Side-chain replacements in a nanobody against a Thermincola antibiotic biosynthesis monooxygenase

Target sequence: MIISIGRLVFKPGMEAKGLETVFENSALGAEQKGCLEATVLQNLDNPAEVLLISKWQDQVSYSNAITNLKRDPKARRLFLKVLPQLEKQPTYASYKILPT

Starting nanobody (VHH) sequence: EVQLVESGGGLVQAGGSLGLSCSASGLTISRRFQGWYRQAPGKQREFVARIIGEDRLDYADTVKGRFTISRDNAKNTVYLQMNSLKPEDTAVYYCSSFEMLSPSYWGQGTLVTVSS

Computed backbone of the complex, before any changes:
Amino acid sequence: MIISIGRLVFKPGMEAKGLETVFENSALGAEQKGCLEATVLQNLDNPAEVLLISKWQDQVSYSNAITNLKRDPKARRLFLKVLPQLEKQPTYASYKILPT
Amino acid sequence: EVQLVESGGGLVQAGGSLGLSCSASGLTISRRFQGWYRQAPGKQREFVARIIGEDRLDYADTVKGRFTISRDNAKNTVYLQMNSLKPEDTAVYYCSSFEMLSPSYWGQGTLVTVSS
């Protein structure tokens, strides 16, 4: 299973508008085949910071979803809409879940 | 290997002008988003300017009207023209390149010092 984490930090005063865009973006990710879970987290100590967390069945489904989203004009429009709302450059990372 | 190399930093008097360049290799800037950030001593890195979408530019309020971001896709180079410089503009300036759902890249930075 794969966890994907996107980190966004909004400009002061843009948090509410930014979250609207982020919720729409998260919904597009959740529609992709092999997405098991999609969650938006807000940092309790810094409300301008949010994480877009998604859980994926396997590496193949995750890779296909990334390819599909990068080609999707709706996903691109949402990304372009959120960019001017950001204080920092967005970051993206993916993780393998290790057995415990 | 991806590299972003800033140049054009230096010492300049308040009210003066300075042009920064960021040369990219190992990636194509026309297919990504480009930005400039700066970090003053003892402060966090802050946004200065970015190119978003086709011909859409975004600036920090503190630099609007004084700074201009541009790019030359044929030279794979991003520019920051800085006019009416103030001592508060003293910082290390970093260029960056990013894209949706992709790793981000940073240059090593170029120092700009504005004396009063």

The site comprised a largely hydrophobic helical surface of the target (Ile66, Leu69, Phe79, Leu80 and Leu83, with Lys70 alongside), the stretch from Leu86 to Tyr92, and Lys11. The starting nanobody covered the helical surface with Phe33 of CDR1, Ile52 of CDR2, and Phe98, Met100 and Leu101 of CDR3. Its Tyr37, Ser96, Ser104 and Trp106 surrounded target Gln89.

All structures and outcomes described here were computed, and none was measured. Residues were numbered sequentially along each chain, without an antibody numbering scheme. Each variant carried replacements in the nanobody and was compared with the template, the best design up to that point.

1. F33N with S104F made the modelled interaction much weaker. Phe33 had rested against target Phe79, Leu80 and Leu83, while Ser104 had hydrogen-bonded to target Gln89 and the Pro90 backbone. The variant could not be placed reliably. Either a polar amide facing hydrophobic residues or a ring replacing the hydroxyl could have been responsible.

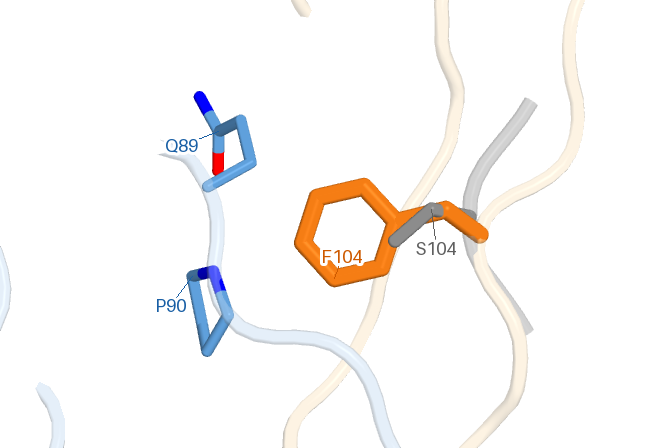
S104F near target Gln89 and Pro90, with the old side chain in gray, the new one in orange and target residues in blue. These views use one predicted model apiece and draw its polar contacts as dashes; a bond that most other predictions lack is treated as absent in the text.

2. With S96Y and S104R, the modelled interaction weakened sharply. Both CDR3 serines had hydrogen-bonded to target Gln89. No dependable binding geometry emerged, possibly because the much larger side chains crowded that glutamine.

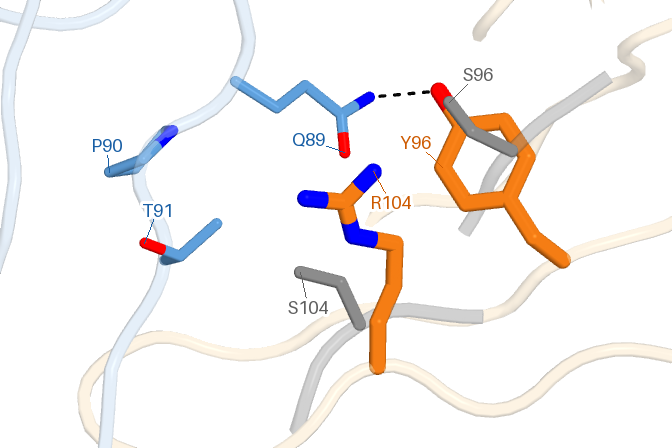
S104R and S96Y with target Gln89, Pro90 and Thr91.

3. Combining F33M and S102D gave a weaker modelled interaction and an uncertain placement. Methionine kept position 33 hydrophobic but lacked the flat ring that had met the target helix. Ser102 had hydrogen-bonded to target Lys70, which aspartate could in principle also engage.

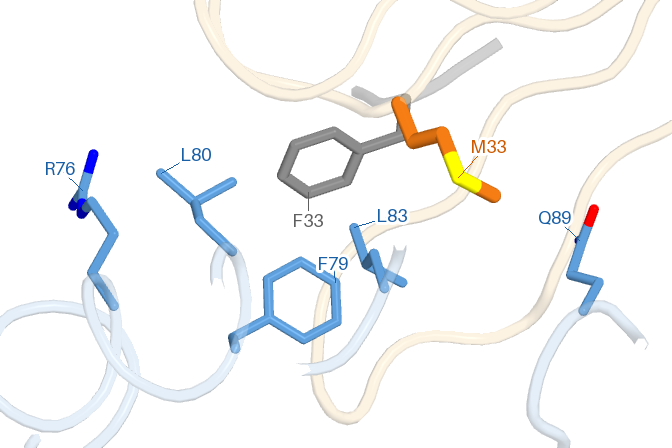
F33M with target Arg76, Phe79, Leu80 and Leu83.

4. R56M and S102K weakened the modelled interaction greatly, leaving no trustworthy model of the complex. Arg56 in CDR2 had made no lasting target contact. Lys102 would have brought a positive charge toward target Lys70, so repulsion was a plausible but untested cause.

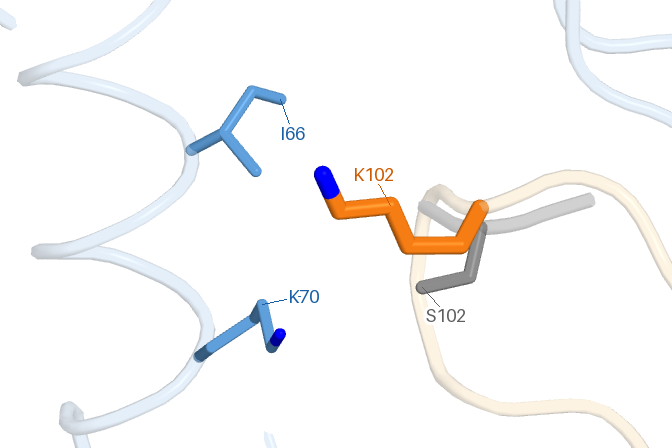
S102K with target Ile66 and Lys70.

5. For G53L with E99P, the modelled interaction was far weaker. Gly53 had only grazed target Leu80, and Glu99 had lightly touched target Arg76, Phe79 and Tyr92. Such slight contacts did not explain the loss of a reliable fit, although proline may have distorted CDR3 between Phe98 and Met100.

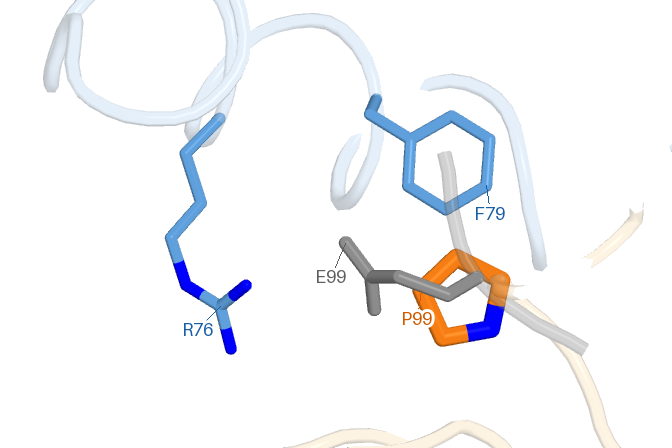
E99P near target Arg76 and Phe79, with the variant laid onto the earlier design's pose.

6. R31K and R56K made the modelled interaction stronger. Both replacements, in CDR1 and CDR2 respectively, preserved positive charge. Neither position engaged the target consistently before or after, so their contacts did not account for the gain. This variant became the template.

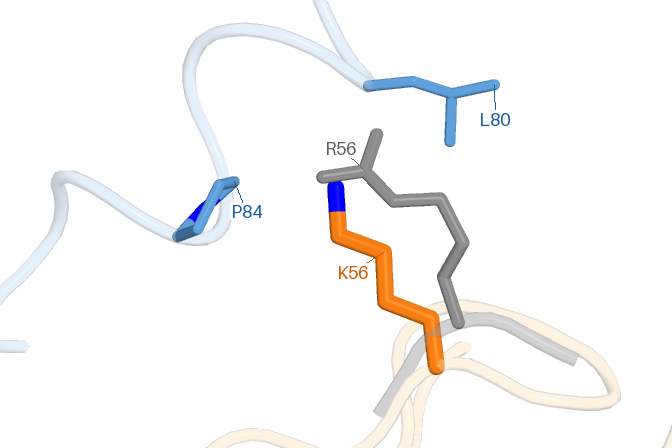
R56K with target Leu80 and Pro84.

7. A much weaker modelled interaction followed S97A and S104L, and the variant's position on the target was unresolved. Ser97 had merely brushed target Gln89, whereas Ser104 had lain against it and hydrogen-bonded to the target Pro90 backbone. Leucine, like the earlier substitutes at 104, may have been too bulky there.

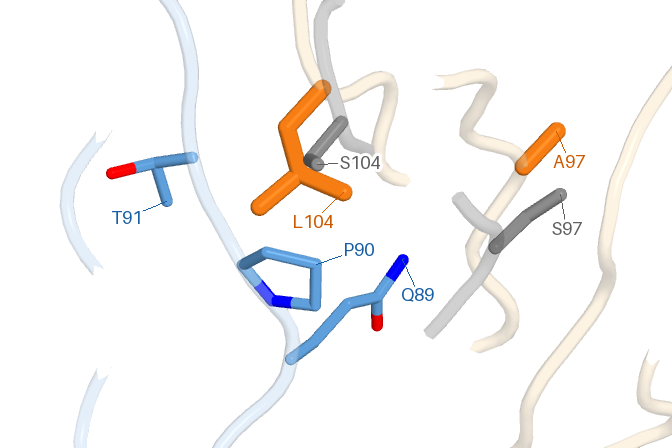
S104L and S97A with target Gln89, Pro90 and Thr91.

8. D58Y plus F98L left the modelled interaction markedly weaker, without a credible arrangement of the chains. Asp58 in CDR2 had formed a salt bridge with target Lys11, which neutral tyrosine could not do. Phe98 had spanned target Phe79, Leu83, Gln89 and Pro90, perhaps too wide a surface for leucine.

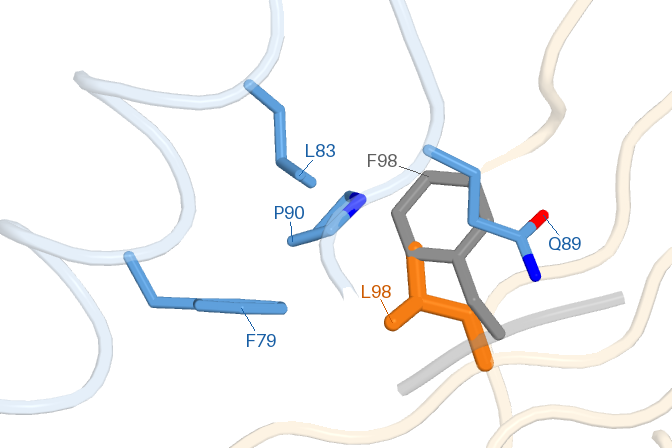
F98L with target Phe79, Leu83, Gln89 and Pro90.

9. When F98H was paired with M100W, the modelled interaction became far weaker and the placement unreliable. Histidine offered a smaller, more polar ring than Phe98. Flexible Met100 had fitted against target Lys70, Ala75 and Phe79, where a rigid indole may have lacked room.

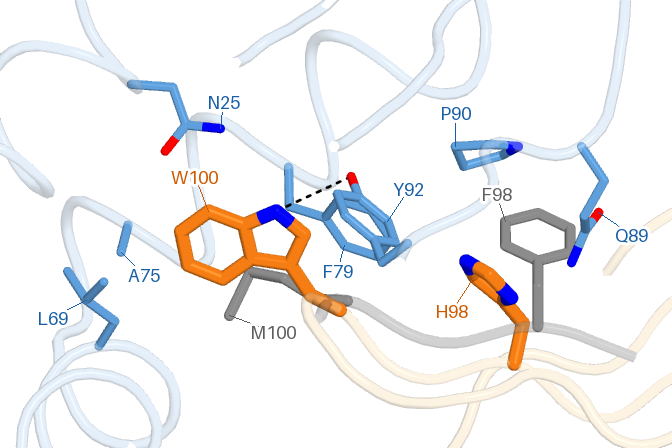
M100W and F98H with target residues including Leu69, Ala75, Phe79 and Gln89.

10. G53T and Y105D strengthened the modelled interaction. Thr53 reached target Leu80, where glycine had made no persistent contact, while Asp105 in CDR3 gave up the tyrosine's faint touch on target Gln89. Nanobody Glu99 switched its salt bridge from target Arg76 to Lys70, and Ser104 lost its hydrogen bond to the target Pro90 backbone. The added packing may have helped, but neither replacement was tested alone. Both entered the template.

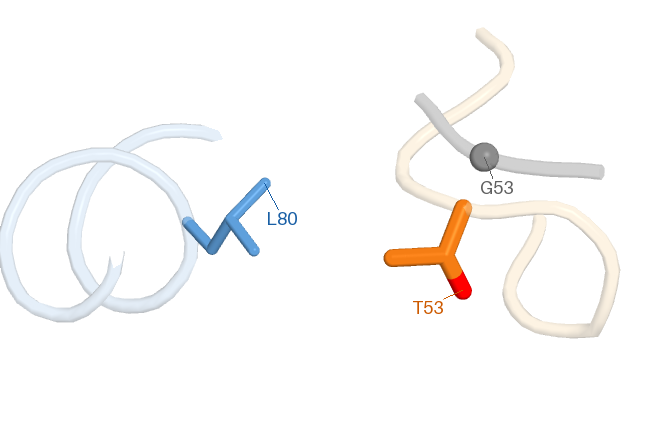
G53T with target Leu80.

11. The modelled interaction was much weaker with R50K and F98H. Lys50 in CDR2 retained the arginine's hydrogen bonds to the backbone of target Leu83 and Leu86, but not its packing on Leu83. His98 still met target Gln89 and Pro90 but lost Phe79 and Leu83. Reduced coverage of the hydrophobic helix was a likely explanation.

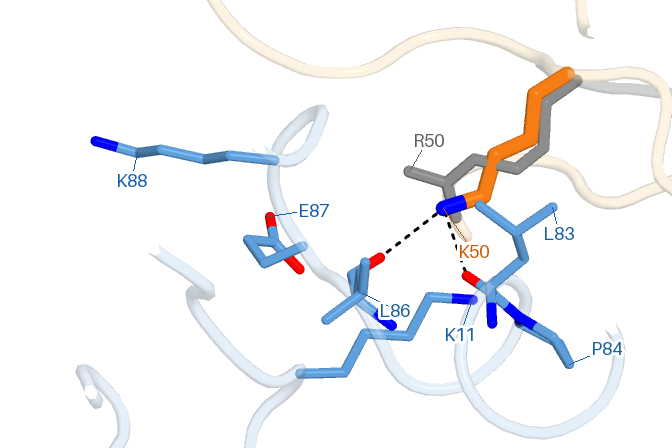
R50K with target residues including Lys11, Leu83 and Leu86.

12. F33W with S102D left the modelled interaction essentially unchanged. Trp33 kept the phenylalanine's contacts and added target Arg76. Asp102 formed a salt bridge with target Lys70 in place of the serine's hydrogen bond, but nanobody Glu99 moved from that lysine back to Arg76, so the gains may have been offset. The result suggested that methionine had been the liability in variant 3, although the templates differed. Neither replacement was kept.

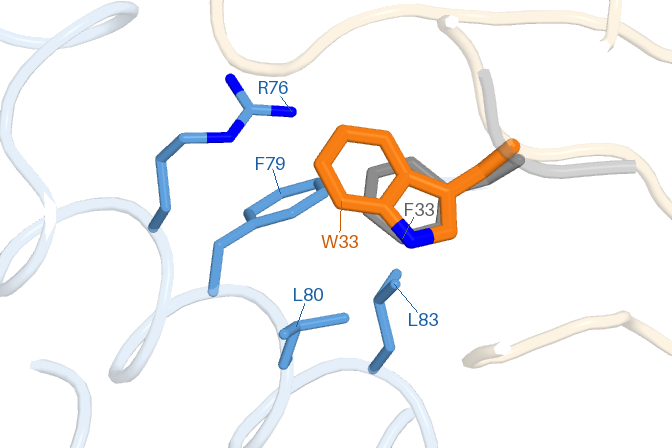
F33W with target Arg76, Phe79, Leu80 and Leu83.

13. R50L and S102G produced a stronger modelled interaction. Leu50 still lay against target Leu83, giving up the arginine's backbone hydrogen bonds but removing a positive charge near target Lys11. Gly102 lost the hydrogen bond to target Lys70 and only skimmed target Tyr92. Nanobody framework Phe47 gained packing and a backbone hydrogen bond with target Glu87, while Thr53 left target Leu80 and hydrogen bonding to target Gln89 diminished. Relief of repulsion and the new framework contact may have outweighed the losses. This variant became the template.

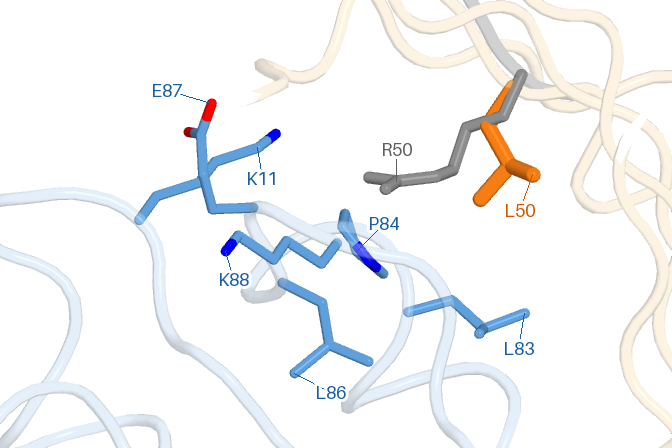
R50L with target residues including Lys11, Leu83, Leu86 and Glu87.

14. D58S together with L101I weakened the modelled interaction substantially. Ser58 scarcely reached target Lys11, losing the salt bridge and the packing on target Pro84. Ile101 kept target Ile66 and Leu69 and gained a backbone hydrogen bond to Lys70, but lost Tyr92. Nanobody Phe47 also parted from target Glu87. Both the lost charge and the altered branching could have contributed.

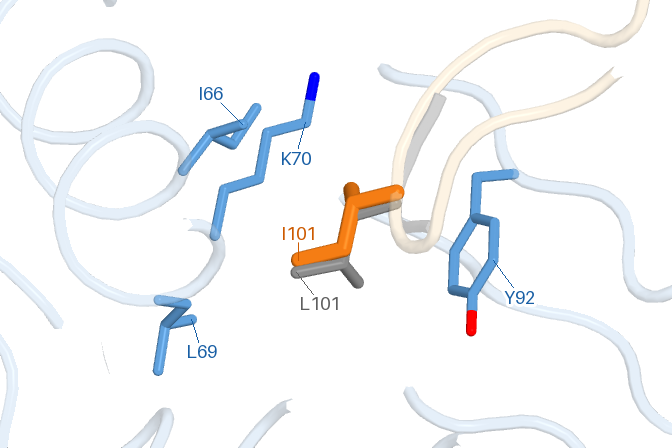
L101I with target Ile66, Leu69, Lys70 and Tyr92.

15. With F33L and D105N, the modelled interaction again became far weaker. Leu33 met target Phe79 and Leu83 but no longer Leu80, and nanobody Phe47 disengaged from target Glu87. Asp105 had only brushed target Gln89, and Asn105 made no regular contact. The missing ring seemed the likelier cause, though the charge change was not excluded.

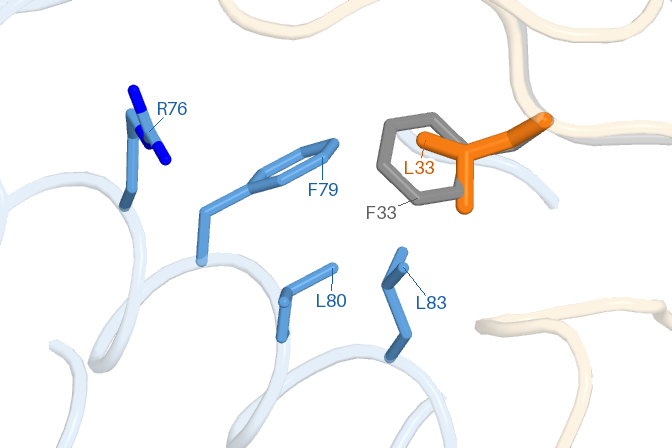
F33L with target Arg76, Phe79, Leu80 and Leu83.

16. F98L and L101W gave a much weaker modelled interaction. Leu98 lost target Leu83, as did nanobody Ile52, and nanobody Phe47 lost target Glu87. Trp101 kept the leucine's contacts and added target Phe79, but this extra packing apparently could not compensate.

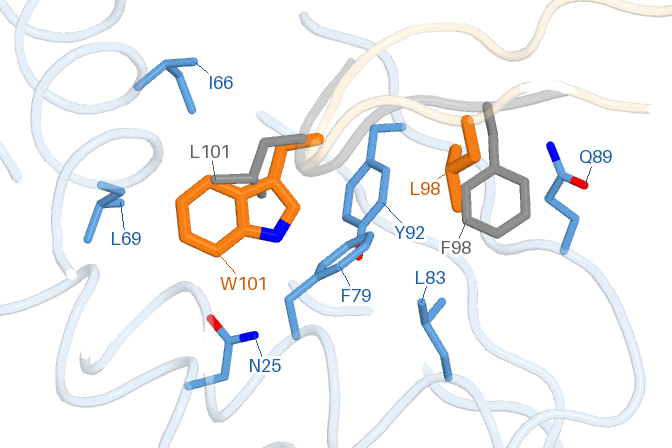
L101W and F98L with target residues including Ile66, Leu69, Phe79, Leu83 and Tyr92.

Variant 13 was the best design overall, carrying R31K, R50L, G53T, R56K, S102G and Y105D. Its interface was predicted with confidence, and its modelled interaction was far stronger than that of the starting nanobody.

Final sequence: EVQLVESGGGLVQAGGSLGLSCSASGLTISKRFQGWYRQAPGKQREFVALIITEDKLDYADTVKGRFTISRDNAKNTVYLQMNSLKPEDTAVYYCSSFEMLGPSDWGQGTLVTVSS

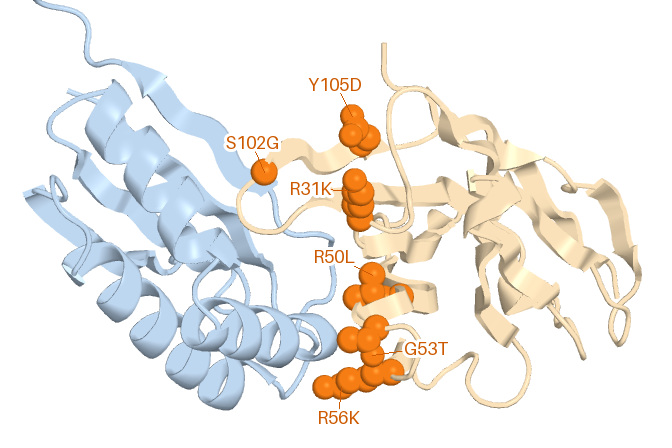
The final complex, with the target in pale blue, the nanobody in pale orange and side chains that differ from the start as orange spheres.

Because replacements came in pairs, preferences at single positions remained inferences. The predictions favored aromatic coverage of target Phe79, Leu80 and Leu83, with phenylalanine or tryptophan at nanobody position 33 and phenylalanine at 98. Met100 and Leu101 extended that coverage toward target Ala75, Ile66, Leu69 and Tyr92. Around target Gln89, the predictions favored small hydroxyl side chains at nanobody positions 96 and 104, flanked by framework Tyr37 and Trp106. Near the target's lysines they favored acidic or neutral nanobody residues: Asp58 paired with Lys11, Glu99 paired with Lys70, a hydrophobic Leu50, and a small residue at 102. Changes to avoid, on this computed evidence, were non-aromatic residues at 33, smaller residues at 98, bulk at 96 or 104, loss of the acid at 58, and added positive charge beside target Lys70.